Student: The target is the AraC/XylS-type helix-turn-helix domain of YtdP from Bacillus subtilis, and the binder is an antibody Fv, numbered sequentially along each chain.

Target sequence: DNIIHIIHHEFESELTLDEIARRLHYNPNYLSSIFKKEMGISFSEYVSSYRHHMAKSWLAETDMAVKDIAEKLKYKNSQNFIRSFKKLEGITPGNYRQQ

Starting design: VH: EVQLVESGGGLVQPGGSLRLSCAASGFLFRVGAMNWVRQAPGKGLEWVGEIKRKAESYTTHYAESVKGRFTISRDDSKNSLYLQMNSLKTEDTAVYYCARLGPLPPKVPGYKIAEDPWGQGTTVTVSS VL: DIVMTQTPLSLSVTPGQPASISCKSSQSLLDYLYITLLNWVLQKPGQSPQRLIYEVSNRLSGVPDRFSGSGSGTDFTLKISRVEAEDVGVYYCMQSVRGRTFGQGTKLEIK

How does this design sit on the target?

Tutor: The prediction cannot place it with any confidence. All structures and binding changes here are computed rather than measured, reflecting how a structure prediction model rates each variant's interface.

Student: What does heavy Tyr111Leu, in CDR-H3, do?

Tutor: It comes out behind the starting design in the prediction, so Tyr111 stays. Leucine gives up the aromatic ring and hydroxyl, but neither design has a reliable pose, so contacts cannot explain the difference.

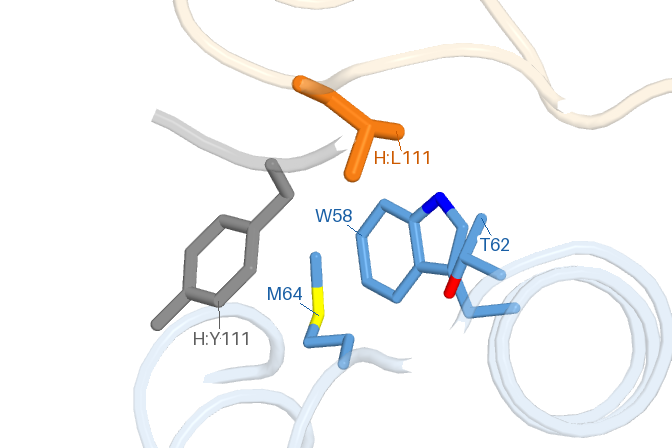
Heavy Tyr111Leu, with the old binder laid onto the new pose, the old side chain in gray, the new in orange, and target Trp58, Thr62 and Met64 in blue. These views use one predicted model apiece and draw its polar contacts as dashes; the text counts only contacts that most of the models share.

Student: And heavy Arg53Lys in CDR-H2 with heavy Ile113Thr in CDR-H3?

Tutor: Predicted affinity increases, making this the best design so far. A defined pose appears, with heavy Lys53 grazing target Tyr96 and heavy Thr113 grazing target Glu61 and Thr62. Threonine may suit those polar neighbors better than isoleucine, but such light contacts explain little, and neither edit can be credited alone. Both carry forward.

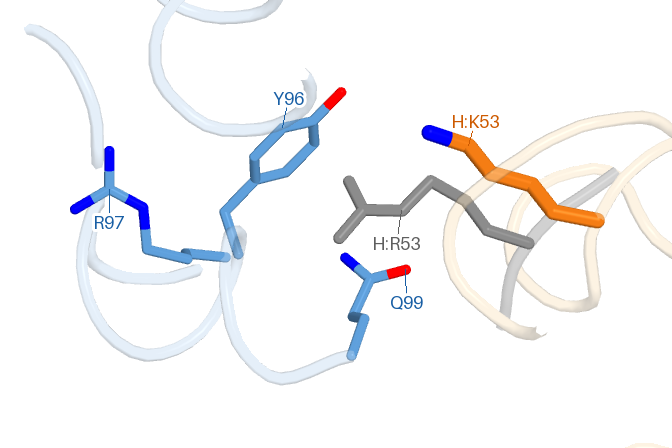
Heavy Arg53Lys beside target Tyr96, Arg97 and Gln99.

Student: How does light Tyr34Gly, in CDR-L1, fare?

Tutor: It is predicted to bind far more weakly and is dropped. The tyrosine rests against target Met39, whereas the glycine variant has no dependable placement. Removing the ring probably costs hydrophobic contact, and glycine may also loosen the loop.

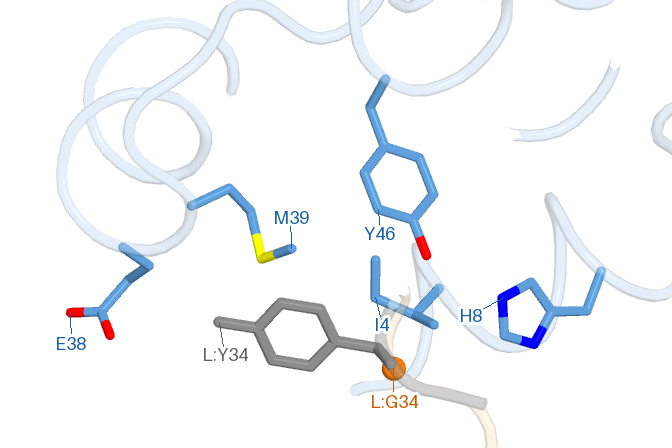
Light Tyr34Gly with target Glu38, Met39 and Tyr46.

Student: What about heavy Leu104Asn in CDR-H3 with light Ile35Tyr in CDR-L1?

Tutor: The pair falls far behind in the prediction, and neither edit is kept. Heavy Leu104 brushes target Ser57 and Glu61, while light Ile35 lies against target Tyr50 and His53. After the edits, the pose is uncertain. Tyrosine might crowd that helix, or asparagine might be too polar, but their effects cannot be separated.

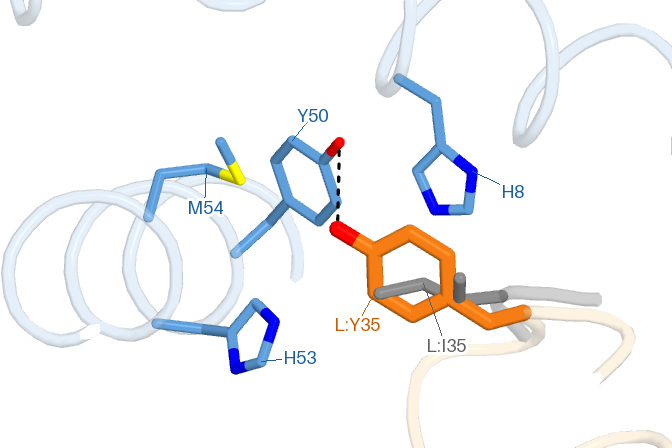
Light Ile35Tyr near target Tyr50, His53 and Met54.

Student: What happens with light Tyr34Arg?

Tutor: It is predicted to be neutral, so tyrosine stays. Arginine preserves the contact with target Met39 and adds a hydrogen bond to the backbone of target Glu38, while CDR-H2 gains contact with target Tyr96 and Gln99. Together with the glycine result, this suggests that reaching Met39 matters more than having a ring.

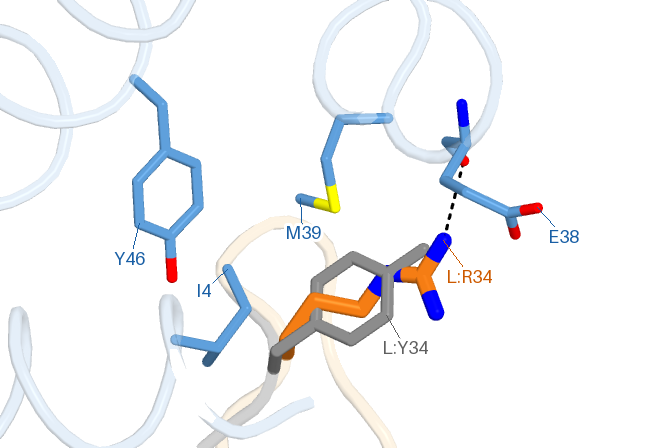
Light Tyr34Arg with target Glu38, Met39 and Tyr46.

Student: And heavy Pro105Ser, in CDR-H3?

Tutor: Predicted affinity hardly moves, and proline remains. Its ring sits against target Ser57, Trp58 and Glu61, whereas serine hydrogen-bonds to Ser57. Elsewhere, contact with target Thr62 grows, while a contact with Met54 and a hydrogen bond to His8 disappear. The gains and losses seem to balance.

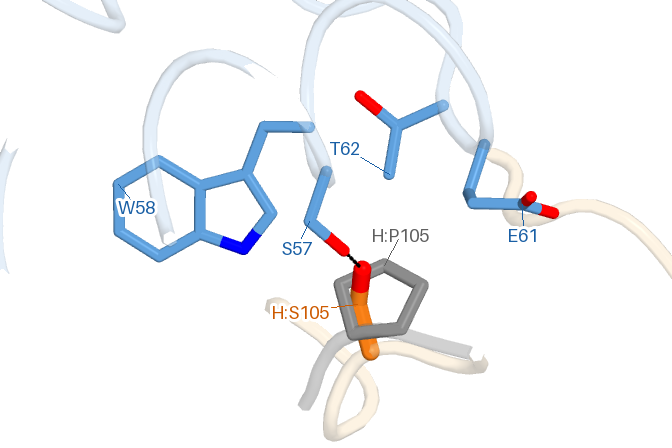
Heavy Pro105Ser beside target Ser57, Trp58 and Glu61.

Student: In the same loop, what do heavy Lys112Asn and Thr113Ile do together?

Tutor: They are expected to reduce affinity and are set aside. Heavy Lys112 hydrogen-bonds through its backbone to target Asp63, and heavy Thr113 skims target Glu61 and Thr62. The variant cannot be placed reliably. Asparagine could make the same backbone bonds, so the cause may be an altered loop shape or the return of isoleucine, but neither edit is isolated.

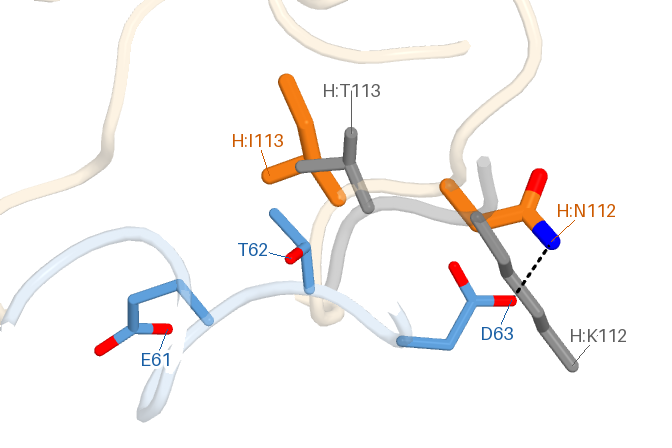
Heavy Lys112Asn and Thr113Ile alongside target Glu61, Thr62 and Asp63.

Student: How does heavy Lys53Met compare?

Tutor: It comes out level with the best design so far in the prediction, so lysine stays. Methionine settles against target Tyr96, which lysine only grazes. Other binder residues gain contact with target Asp63, Tyr96 and Arg97, and one loses Met54. A positive charge appears unnecessary here.

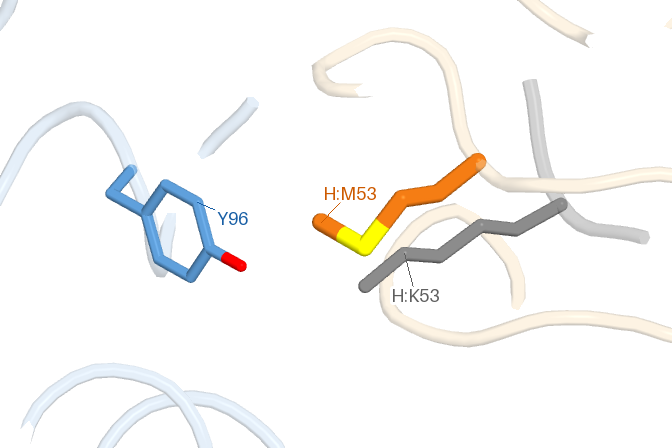
Heavy Lys53Met next to target Tyr96.

Student: What about heavy Ala114Arg in CDR-H3 with light Leu33Ile in CDR-L1?

Tutor: Predicted binding is about the same, and the pair is not adopted. Heavy Arg114 keeps alanine's backbone hydrogen bond and packing with target Glu61 and adds a salt bridge, but heavy Arg100 loses its own bridge to that glutamate. Light Ile33 retains target Tyr46 and His53 while losing His8 and Ser49. Other contacts shift too, but one lesson is that a new salt bridge may merely replace an existing one.

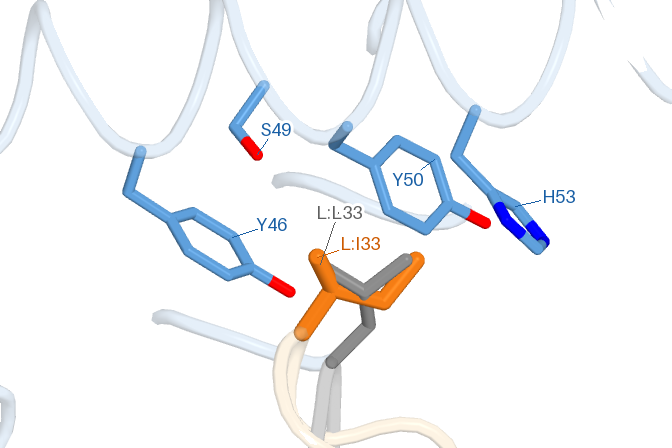
Light Leu33Ile with target Tyr46, Ser49, Tyr50 and His53.

Student: And heavy Val108Tyr, in CDR-H3?

Tutor: That edit is predicted to be deleterious, so valine stays. Valine nestles among target Trp58, Met64 and Lys72, and with tyrosine the pose becomes uncertain. This largely hydrophobic spot probably lacks room for a large ring.

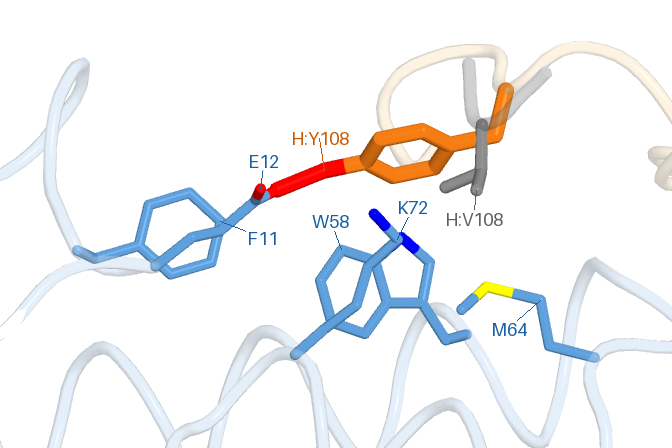
Heavy Val108Tyr near target Trp58, Met64 and Lys72.

Student: What does the neighboring edit, heavy Lys107Arg, do?

Tutor: It leaves predicted affinity essentially unchanged and is not kept. Neither side chain touches the target consistently, and both are positive, which may explain the tolerance. Added contacts elsewhere, with target Trp58, Thr62 and Gln99, bring no clear benefit.

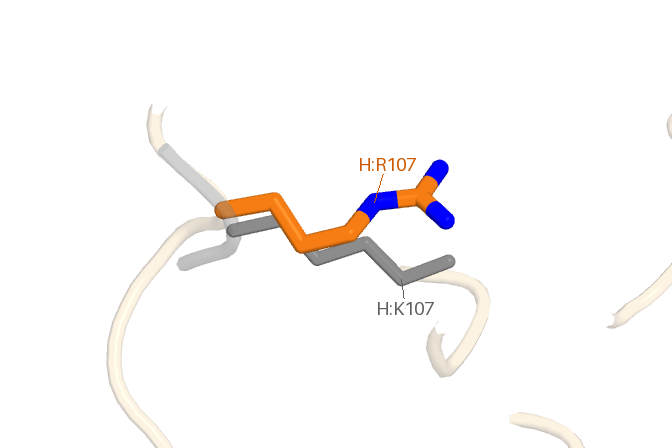
Heavy Lys107Arg, with no target residue close enough to be drawn.

Student: How does heavy Val31Ser, in CDR-H1, fare?

Tutor: It is predicted to bind more tightly and becomes the best design so far. Valine only skims target Ala60, Arg97 and Gln99. Serine sits against Ala60 and hydrogen-bonds to its backbone, which valine's side chain cannot do. CDR-H2 also gains contact with target Tyr96 and Gln99, so the small hydroxyl side chain may help both loops settle.

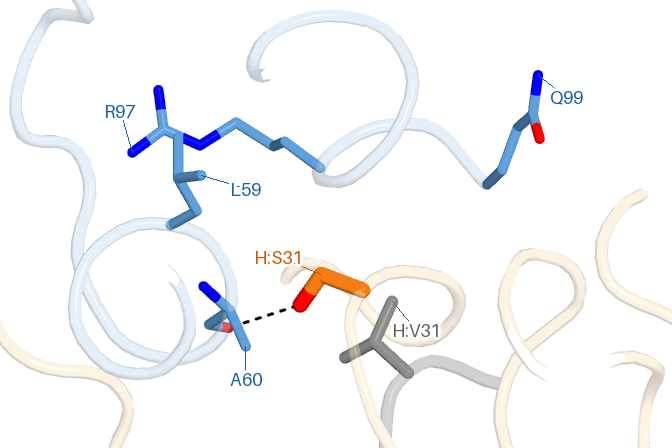
Heavy Val31Ser with target Leu59, Ala60, Arg97 and Gln99.

Student: On that design, what does heavy Pro105Arg do?

Tutor: Predicted affinity decreases, and proline is retained. Arginine keeps proline's partners, reaches target Met54 and hydrogen-bonds to target His53, Ser57 and, through its backbone, Glu61. However, heavy Ser31 loses its bond to target Ala60, and heavy Arg100 loses its salt bridge to Glu61. Since serine is tolerated here in the earlier design, arginine's bulk or charge is a likelier cause than the loss of proline.

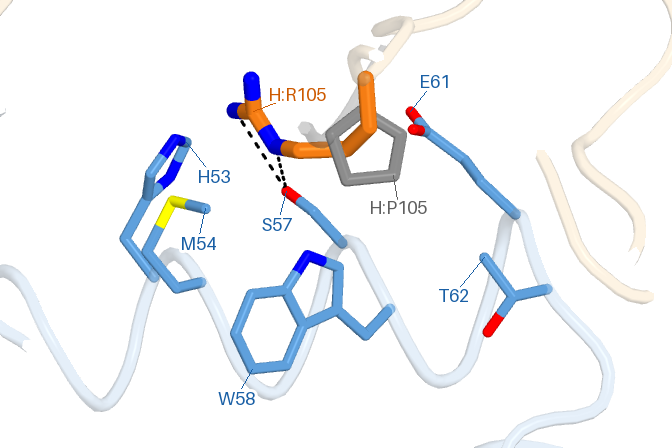
Heavy Pro105Arg beside target His53, Met54, Ser57, Trp58 and Glu61.

Student: And heavy Lys53Trp?

Tutor: The prediction is neutral, so lysine remains. In this design, lysine lies against target Tyr96 and Gln99 and hydrogen-bonds to the Tyr96 backbone. Tryptophan trades that bond for contact with target Ala60, while heavy Arg30 shifts a hydrogen bond from target Gln98 to Gln99. The position seems to accept quite different large side chains.

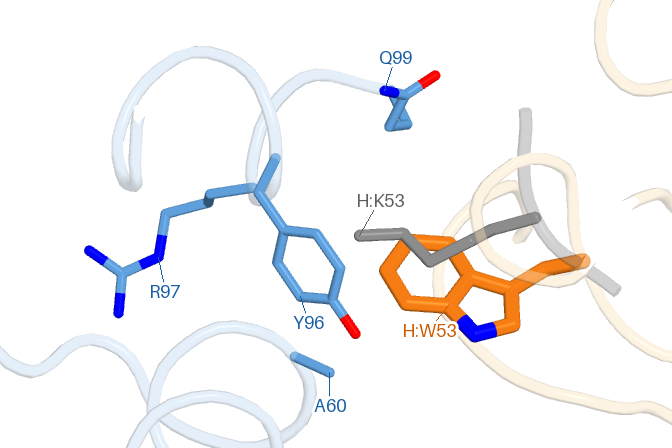
Heavy Lys53Trp with target Ala60, Tyr96, Arg97 and Gln99.

Student: What happens with heavy Arg30Thr, in CDR-H1?

Tutor: It is expected to enhance affinity greatly, giving a new best design so far. Arginine lies against target Gln98 and hydrogen-bonds to both its side chain and its backbone. Threonine keeps only the backbone bond, so the contacts do not explain the gain. A short, uncharged side chain might be easier to hold in place near target Arg97, but that is conjecture.

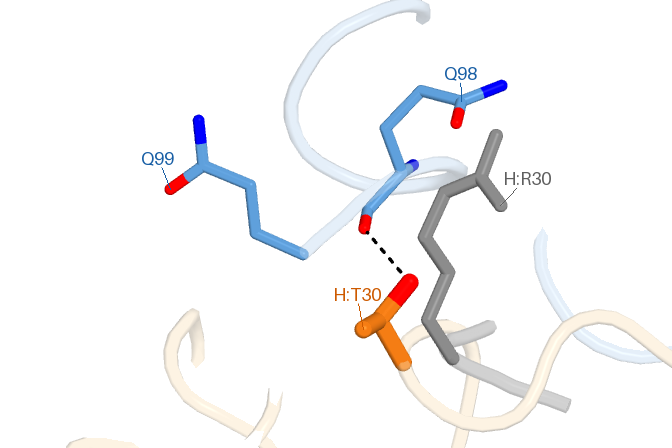
Heavy Arg30Thr next to target Gln98 and Gln99.

Student: What about heavy Arg100His with heavy Ala114Tyr, both in CDR-H3?

Tutor: This variant comes out behind in the prediction and is not kept. Heavy Arg100 makes a salt bridge with target Glu61 and a hydrogen bond to the target Ala60 backbone, whereas histidine offers only a hydrogen bond to Glu61. Heavy Tyr114 keeps alanine's interactions and adds contact with target Ala60 and Thr62, while heavy Leu28 loses target Arg97. The missing salt bridge is a plausible cause, although the paired edits leave that open.

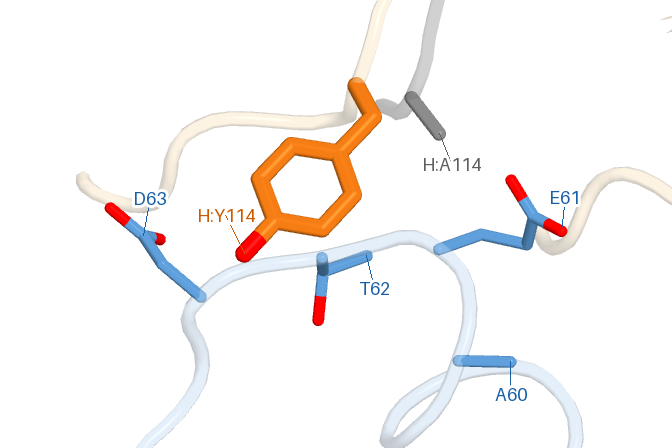
Heavy Ala114Tyr alongside target Ala60, Glu61, Thr62 and Asp63.

Student: Which design is best overall?

Tutor: The one carrying heavy Arg30Thr, Val31Ser, Arg53Lys and Ile113Thr, with the light chain unchanged. It comes out far ahead of the start in the prediction, and its interface is modelled with moderate confidence.

Final design: VH: EVQLVESGGGLVQPGGSLRLSCAASGFLFTSGAMNWVRQAPGKGLEWVGEIKKKAESYTTHYAESVKGRFTISRDDSKNSLYLQMNSLKTEDTAVYYCARLGPLPPKVPGYKTAEDPWGQGTTVTVSS VL: DIVMTQTPLSLSVTPGQPASISCKSSQSLLDYLYITLLNWVLQKPGQSPQRLIYEVSNRLSGVPDRFSGSGSGTDFTLKISRVEAEDVGVYYCMQSVRGRTFGQGTKLEIK

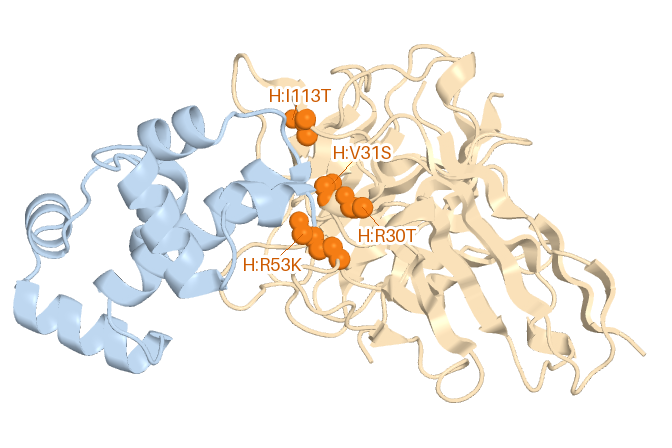
The whole final complex, with the target in pale blue, the binder in pale orange and the side chains that differ from the start as orange spheres.

Student: So what does this target want from a binder?

Tutor: The predictions favor small hydroxyl side chains at heavy positions 30 and 31, bonding to the target backbone at Gln98 and Ala60. Nearby, CDR-H2 meets target Tyr96 and Gln99, with lysine, methionine or tryptophan serving similarly at heavy 53.

In CDR-H3, the favored design pairs heavy Arg100 with target Glu61, and the backbones of heavy Lys112 and Ala114 bond to target Asp63 and Glu61, with heavy Thr113 between them. Compact residues at heavy 105 and 108 lie against target Trp58, and heavy Tyr111 contacts target Met64 while hydrogen-bonding to Asp68. On the light chain, aliphatic residues at 33 and 35 meet the target helix around Tyr50 and His53, and a long side chain at 34 reaches target Met39.

The predictions argue against glycine at light 34, arginine at heavy 105, tyrosine at heavy 108 and leucine at heavy 111. They also suggest caution about adding contacts at the expense of the existing bonds around target Ala60 and Glu61.